Mutating a minibinder against a Paenibacillus cupin protein

The target is a cupin domain-containing protein from Paenibacillus taichungensis, and the sequence used here may be a single domain of it.

Target sequence: MKLFVNSVKYVDFHWHKEVEIVYVLQGSIIMYLDQKQYTLHEDDVIVVNSMSVHKIERTNQDNVLLTLQFGPELLNTNAFIFCNSALNNDGDKLRLTSIKQNLAQMVWEINKKTKGYRSYTIGRLQTL

The binder is a 68-residue miniprotein, which starts as: NKPEKFLEALKKAFKLLKSGKGDVSYDKDKGRLSFYVPVKLDDGSVYVVTFWKNDDGQFDFTFKDKSQ

Modelled complex:
């Protein structure tokens, strides 16, 4: 399980076994995933499924990304996009808040490696 | 404890790191530079976020609570 912060200029099309969660801490990126293009802004989240082909580019803004990578054996999940440009109502805004809270708690639990953190992380991923 | 405060701390600390703030030390045991960035959150709590570059050039991090 890998948890890190980075800024991206360009990452060409690639794939890997790890499931990847990207949270935009600051700025924006363009992600090409499974033949679709997504512009992700601050507080947006994307899940890249195992073996999904993806590319990441910066926009005209610098970015700060929080990235979590983990083995697909921990769970099977469908990719999901949670971005402000897709939010249409107050219910969507509450869902975004809940996703951010769960992600923040996963970050803490993984960073501290508390007993059973892998099981807690899996459980939280299933509530996203 | 609100879990979103860890994202706030991380965001604030990385902004300061990019602006050249924070204390730097060499960790002989790990063979790397570590960057220590204290941040005060909106609720008044204080964390020190420690950053270092991994082999891929990304920033790994950890939190230290300074609540006393």
């Amino acid at each position: 399980m890998k948890l890190f912060v980075n800024s991206v200029k360009y990452v060409d099309f690639h794939w890997h076994k790890e499931v990847e969660i990207v949270y935009v801490l600051q700025g924006s990126i363009i992600m090409y995933l499974d033949q679709k293009q997504y512009t992700l802004h601050e507080d947006d989240v994307i899940v890249v499924n195992s073996m999904s082909v993806h590319k990441i580019e910066r926009t005209n803004q610098d970015n700060v990304l929080l990235t979590l990578q983990f083995g697909p054996e921990l769970l099977n999940t469908n990719a999901f996009i949670f971005c402000n440009s897709a939010l249409n109502n107050d219910g969507d805004k509450l869902r975004l808040t809940s996703i951010k809270q769960n992600l923040a708690q996963m970050v803490w639990e993984i960073n501290k490696k508390t007993k059973g953190y892998r099981s807690y992380t899996i459980g939280r991923l299933q509530t996203l | 404890n609100k879990p979103e405060k860890f994202l706030e701390a991380l965001k604030k600390a990385f902004k300061l790191l990019k602006s050249g703030k924070g204390d730097v030390s060499y960790d002989k045991d790990k063979g790397r530079l570590s960057f220590y960035v204290p941040v005060k959150l909106d609720d008044g709590s204080v964390y020190v976020v420690t950053f270092w570059k991994n082999d891929d050039g990304q920033f790994d991090f950890t939190f230290k609570d300074k609540s006393q």

The site spans strands and a helical stretch of the target. The strands present a largely hydrophobic surface, including Leu3, Phe4, Val5, Tyr23, Leu25, Val64 and Leu66, with polar Lys2, Asn6 and Gln26 and the loop residues Ser7 and Glu42 nearby. The helical part includes Lys100, Gln101, Ala104, Gln105, Val107, Trp108 and Asn111. The starting binder meets this surface with its first helix and fourth strand.

All structures and mutation effects here are inferred from computational predictions, and none is measured. Each design is made from the current lead, the best sequence so far, and compared with it.

1. Y47F leaves the modelled interaction about the same. Binder Tyr47, on the third strand, only grazes target Trp108, and phenylalanine there makes no lasting contact with the target. The tyrosine hydroxyl therefore seems to contribute little, and the starting sequence remains the current lead.

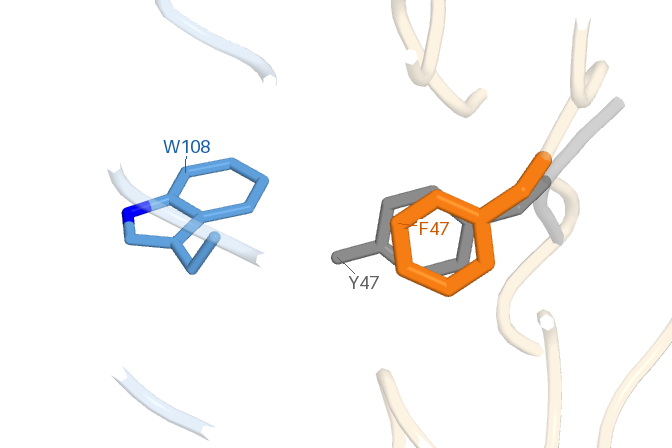
Y47F beside target Trp108, with the old side chain in gray, the new one in orange and the target residue in blue. Here and below, any dashes link polar atoms that lie close in one sampled model; the text goes by what most predictions agree on, which may be fewer bonds.

2. With Q58L+F59M, the modelled interaction gets weaker. In the current lead's fourth strand, Gln58 rests against target Phe4, while Phe59 forms a backbone-to-backbone hydrogen bond with target Val5. The mutant cannot be placed reliably on the target, so its contacts are unknown. Methionine could make the same backbone bond, though it may support the strand less well than an aromatic ring. This design cannot separate the two mutations, and neither is kept.

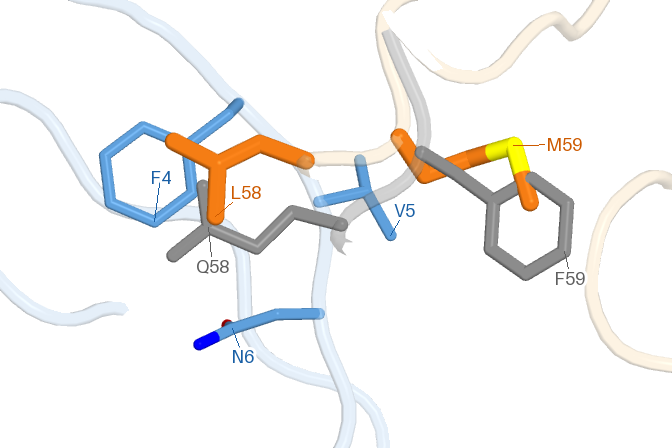
Q58L+F59M with target Phe4, Val5 and Asn6.

3. F6L+P38N makes no appreciable difference to the modelled interaction. Phe6, in the binder's first helix, lies against target Trp108, and leucine keeps that contact while also reaching Val107. Binder position 38, on the second strand, has no stable target contact with either side chain. Elsewhere, binder Lys2 and Pro3 settle against Trp108, while backbone hydrogen bonds from binder Phe61 to target Asn111 and from binder Phe63 to target Lys112 disappear. These gains and losses may offset each other, and the pair is set aside.

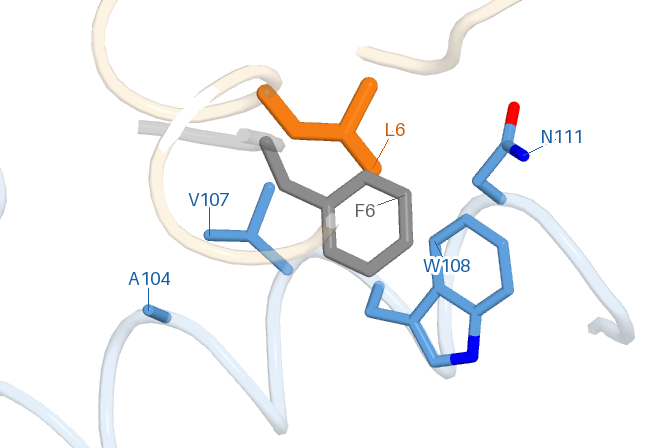
F6L with target Ala104, Val107, Trp108 and Asn111.

4. E4H weakens the modelled interaction. Glu4, early in the binder's first helix, only brushes target Gln101 and Ala104, and the histidine variant has no dependable predicted arrangement. Such slight contacts do not explain the loss. Histidine generally favors helices less than glutamate does, which might matter here. The current lead keeps Glu4.

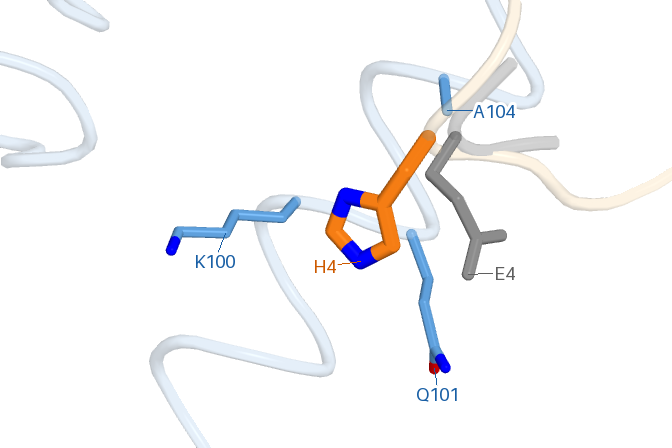
E4H near target Lys100, Gln101 and Ala104.

5. L10Y makes the modelled interaction much weaker. Binder Leu10 projects from the first helix into a hydrophobic patch formed by target Val5, Leu25 and Leu66. With tyrosine, the binder's placement becomes uncertain. A plausible reading is that the patch has no room for a larger, rigid ring and no partner for a buried hydroxyl. Leu10 stays.

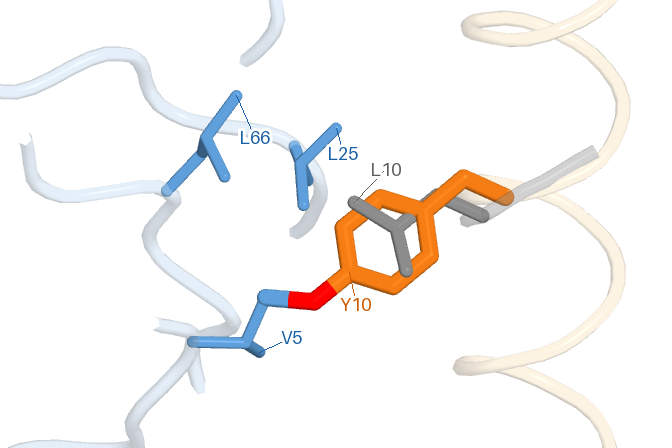
L10Y with target Val5, Leu25 and Leu66.

6. After F6L+F14Y, the modelled interaction is essentially unchanged. Binder Leu6 still touches target Trp108. Farther along the helix, Phe14 lies against target Val5 and Val64; tyrosine preserves these contacts, adds Asn6 and hydrogen-bonds to the backbone of Ser7. However, binder Leu7 loses target Tyr23, and the backbone bonds lost in design 3 are lost again. A new hydrogen bond need not improve the interface as a whole, and the pair is not adopted.

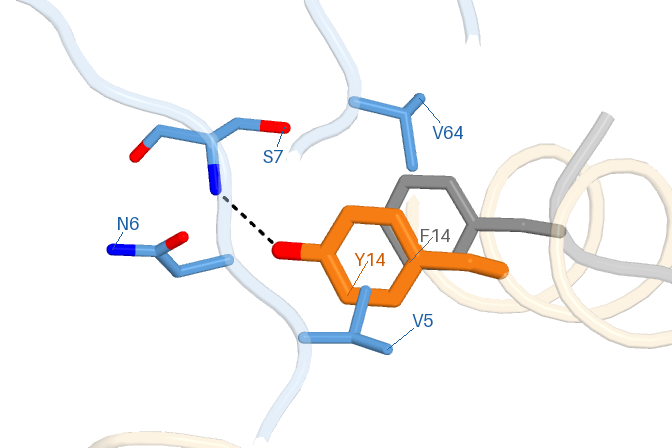
F14Y with target Val5, Asn6, Ser7 and Val64.

7. P3I+F14L yields a weaker modelled interaction. Binder Pro3 sits at the start of the first helix against target Ala104 and Gln105, while binder Phe14 covers target Val5 and Val64. The mutant complex is too uncertain for its contacts to be read. Both replacements are hydrophobic, but isoleucine lacks proline's backbone constraint and leucine lacks phenylalanine's broad face. Either could be responsible, and both are dropped.

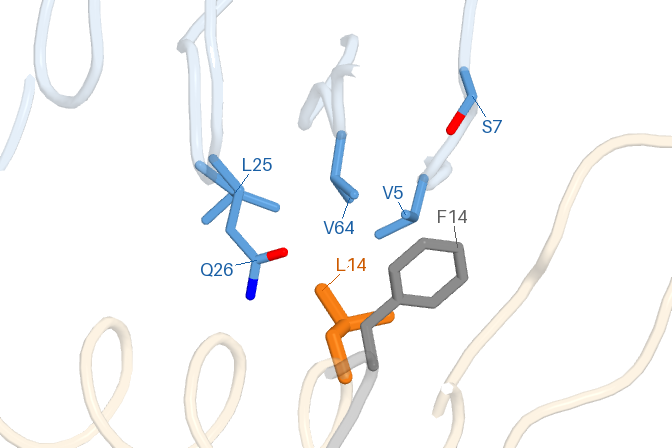
F14L with target Val5, Ser7, Leu25, Gln26 and Val64.

8. With F61Y, the modelled interaction weakens. Phe61, on the binder's fourth strand, nestles among target Leu3, Phe4, Val5, Leu66 and Val107, and its backbone hydrogen-bonds to Asn111. No trustworthy placement emerges for the tyrosine variant. Since the only addition is a hydroxyl, the likely cost is crowding or burying a polar group in nonpolar surroundings. Phe61 is retained.

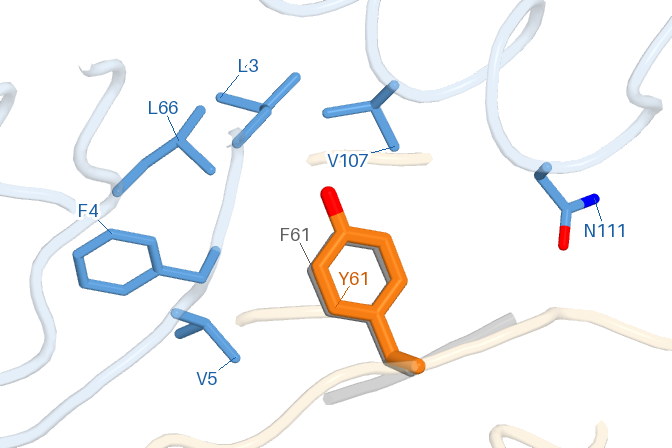
F61Y with target Leu3, Phe4, Val5, Leu66, Val107 and Asn111.

9. F6T holds the modelled interaction roughly level. Threonine maintains the contact that binder Phe6 makes with target Trp108 and adds a hydrogen bond to the backbone of target Ala104. Binder Asn1 and Pro3 also come to lie against Trp108. Together with the leucine variants, this suggests that position 6 does not need an aromatic ring. The current lead is unchanged.

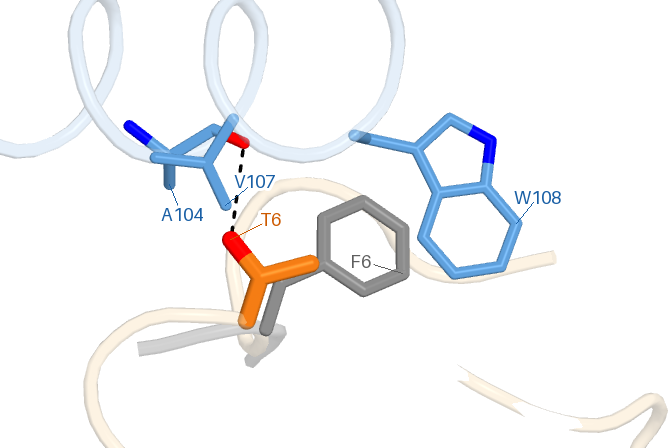
F6T with target Ala104, Val107 and Trp108.

10. K15L makes the modelled interaction stronger. Lys15, in the binder's first helix, contacts target Gln26, and leucine there contacts both Gln26 and Val64. A branched nonpolar side chain probably suits the valine better than a charged one, extending the helix's hydrophobic face. Elsewhere, target Val5 gains a contact with binder Phe51 and loses one with binder Leu10, and the bond from binder Phe63 to target Lys112 disappears. This design becomes the current lead.

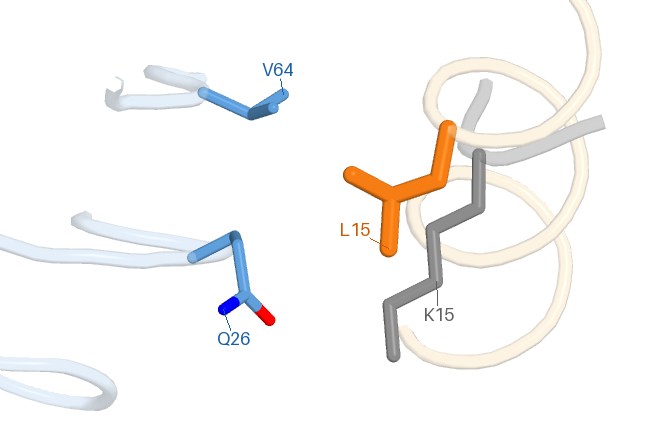
K15L with target Gln26 and Val64.

11. L7A+F51M gives a weaker modelled interaction. Leu7, in the binder's first helix, spans target Tyr23, Leu25 and Ala104, whereas alanine scarcely reaches the first two. On the binder's third strand, methionine fails to keep Phe51's contact with target Val5. Binder Phe6 shifts from target Trp108 toward Leu66, Ala104 and Val107, perhaps filling vacated space, and binder Lys18 loses a hydrogen bond to target Ser7. Reduced hydrophobic packing is the likely cause, though neither mutation is tested alone. Both are discarded.

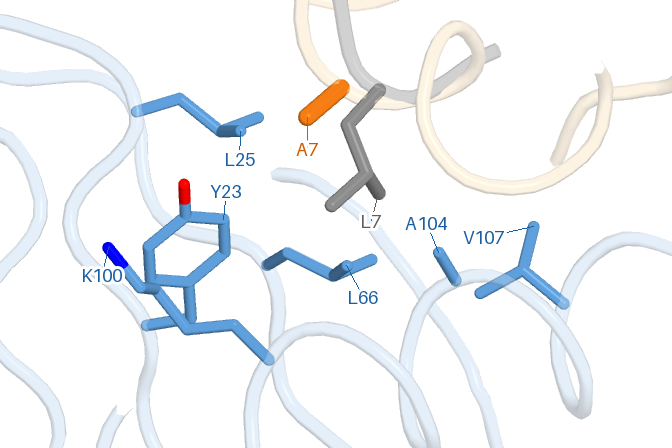
L7A with target Tyr23, Leu25, Leu66, Lys100, Ala104 and Val107.

12. With D60E, the modelled interaction gets stronger. Asp60, on the binder's fourth strand, only skims target Leu3 and Phe4, and glutamate makes similarly light contact with these and with target Lys2. The clearer change is nearby, where binder Gln58 gains a hydrogen bond to that lysine. The longer acid may bring its charge closer to the lysine, and glutamate generally suits strands better than aspartate, but the contacts do not settle the cause. D60E joins K15L in the current lead.

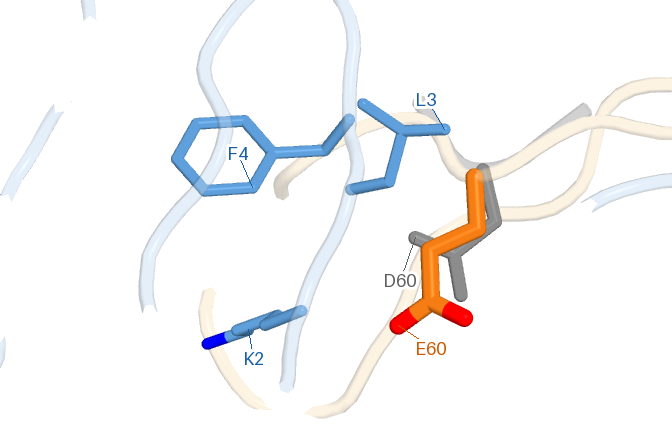
D60E with target Lys2, Leu3 and Phe4.

13. K11R has little effect on the modelled interaction. From the first helix, binder Lys11 lies along target Leu25 and Gln26, hydrogen-bonds to the Leu25 backbone and forms a salt bridge with Glu42. Arginine keeps the packing but trades those polar links for a hydrogen bond to Gln26. Either long, positively charged side chain seems acceptable, and the salt bridge appears replaceable. Lys11 stays.

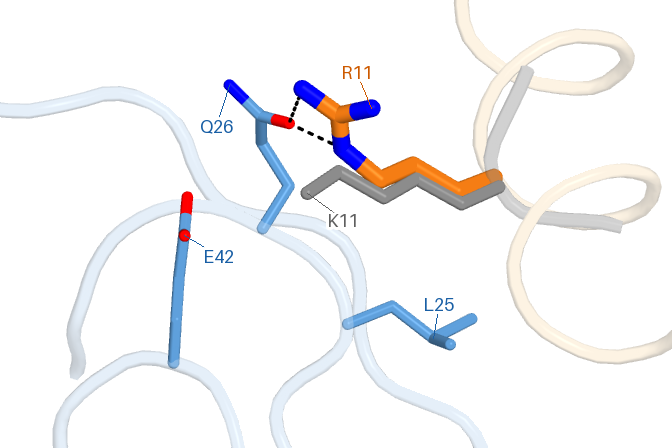
K11R with target Leu25, Gln26 and Glu42.

14. Q58L leaves the modelled interaction about where it is. Binder Gln58 touches target Phe4 and hydrogen-bonds to target Lys2; leucine gives up the bond and lies against Phe4 and Asn6. The added packing may compensate. This tolerance hints that F59M, or the combination, is the difficulty in design 2, although the surrounding sequence now differs. The mutation is not carried forward.

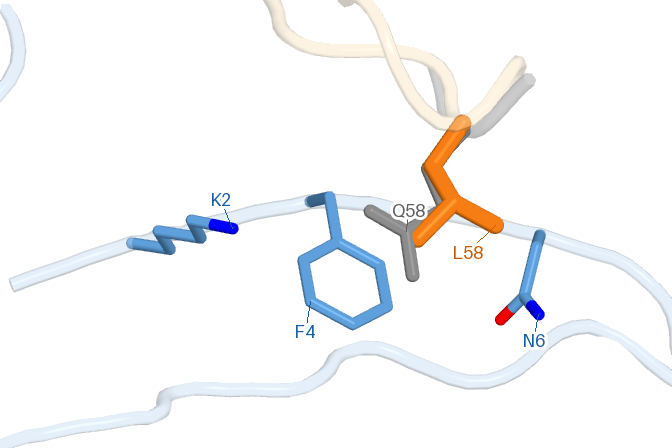
Q58L with target Lys2, Phe4 and Asn6.

15. With Q58R, the modelled interaction is neither clearly stronger nor weaker. Arginine retains the contact with target Phe4 and loses glutamine's hydrogen bond to target Lys2. Glutamine, leucine and arginine can all lay aliphatic carbons against the ring, which may be all this position needs. The bond thus looks dispensable, making it a doubtful sole explanation for design 12. The current lead keeps Gln58.

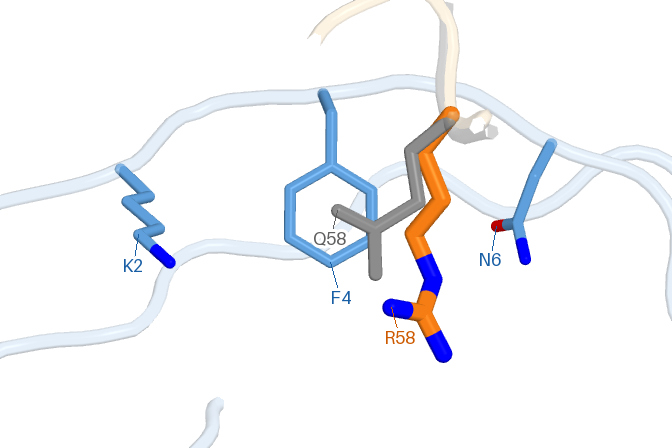
Q58R with target Lys2, Phe4 and Asn6.

16. E4L+F14Y strengthens the modelled interaction. Where binder Glu4 hardly reaches target Lys100, Gln101 and Ala104, leucine packs against them. Unlike the histidine of design 4, it is both nonpolar and strongly helix-favoring, which may suit the alanine and the carbon stems of its neighbors. Binder Tyr14 keeps phenylalanine's contacts with target Val5, Asn6 and Val64, and hydrogen-bonds to the backbone and side chain of Ser7, which loses its bond with binder Lys18. Binder Lys2 and Pro3 also gain contact with target Trp108. F14Y brings no net gain in design 6, but its partner and background differ there, so neither mutation can take sole credit. Both enter the current lead.

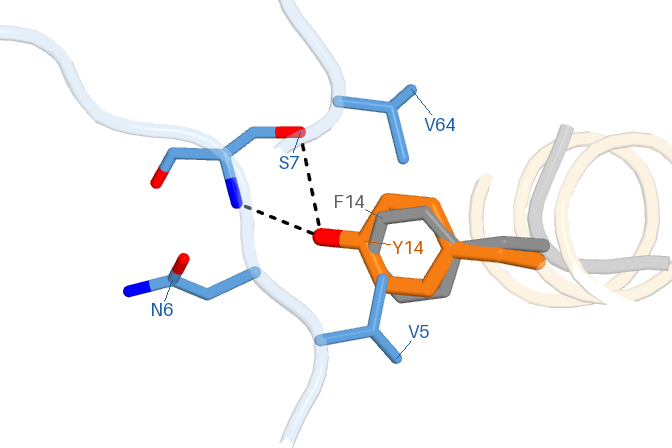
F14Y shown with target Val5, Asn6, Ser7 and Val64.

17. S19A produces no real change in the modelled interaction. Position 19 lies late in the binder's first helix, where neither serine nor alanine makes a persistent target contact. That fits a position outside the interface, and the mutation is not kept.

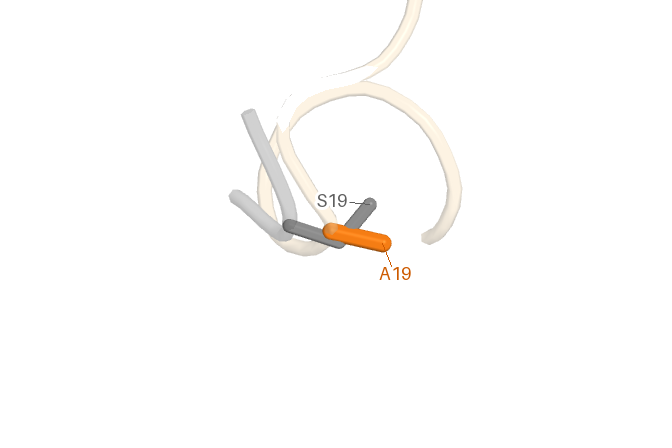
S19A, with no target residue close enough to be drawn.

The best design overall is design 16, which carries E4L+F14Y+K15L+D60E. Its modelled interaction is much stronger than that of the starting binder, and its interface is predicted with confidence.

Final sequence: NKPLKFLEALKKAYLLLKSGKGDVSYDKDKGRLSFYVPVKLDDGSVYVVTFWKNDDGQFEFTFKDKSQ

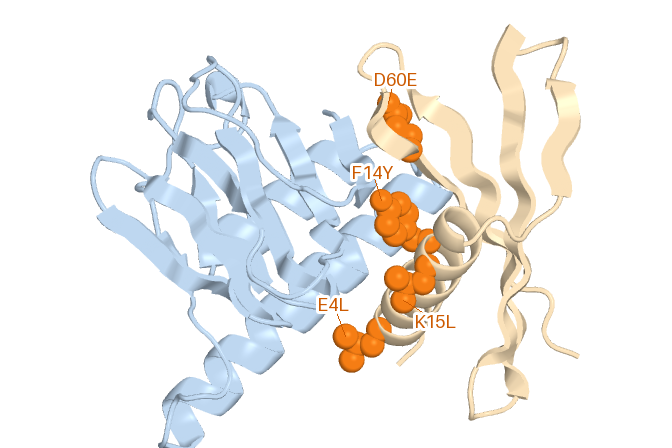
The whole final complex, with the target in pale blue, the binder in pale orange and the side chains that differ from the start as orange spheres.

Against this target, the predictions favor a helix and a strand that together cover the hydrophobic surface with closely fitting side chains. On the strand, binder Phe61 occupies the patch around target Val5, Leu66 and Val107, flanked by backbone hydrogen bonds from binder Phe59 to target Val5 and from binder Phe63 to target Asn111. On the binder's helix, leucines at 4 and 7 meet the region around target Ala104, while those at 10 and 15 reach target Val5 and Val64, respectively. Binder position 14 appears to suit an aromatic ring, with tyrosine also able to bond to target Ser7.

Around this core, the predictions prefer glutamate to aspartate at binder position 60 and accept lysine or arginine at 11. Positions 6 and 58 tolerate varied side chains, all of which keep contact with target Trp108 and Phe4, respectively. The changes to avoid are tyrosine at binder positions 10 and 61 and histidine at 4. The pairs Q58L+F59M, P3I+F14L and L7A+F51M also weaken the modelled interaction, so the cautious choice is to preserve binder Pro3, Leu7, Phe51, Phe59 and a ring at 14.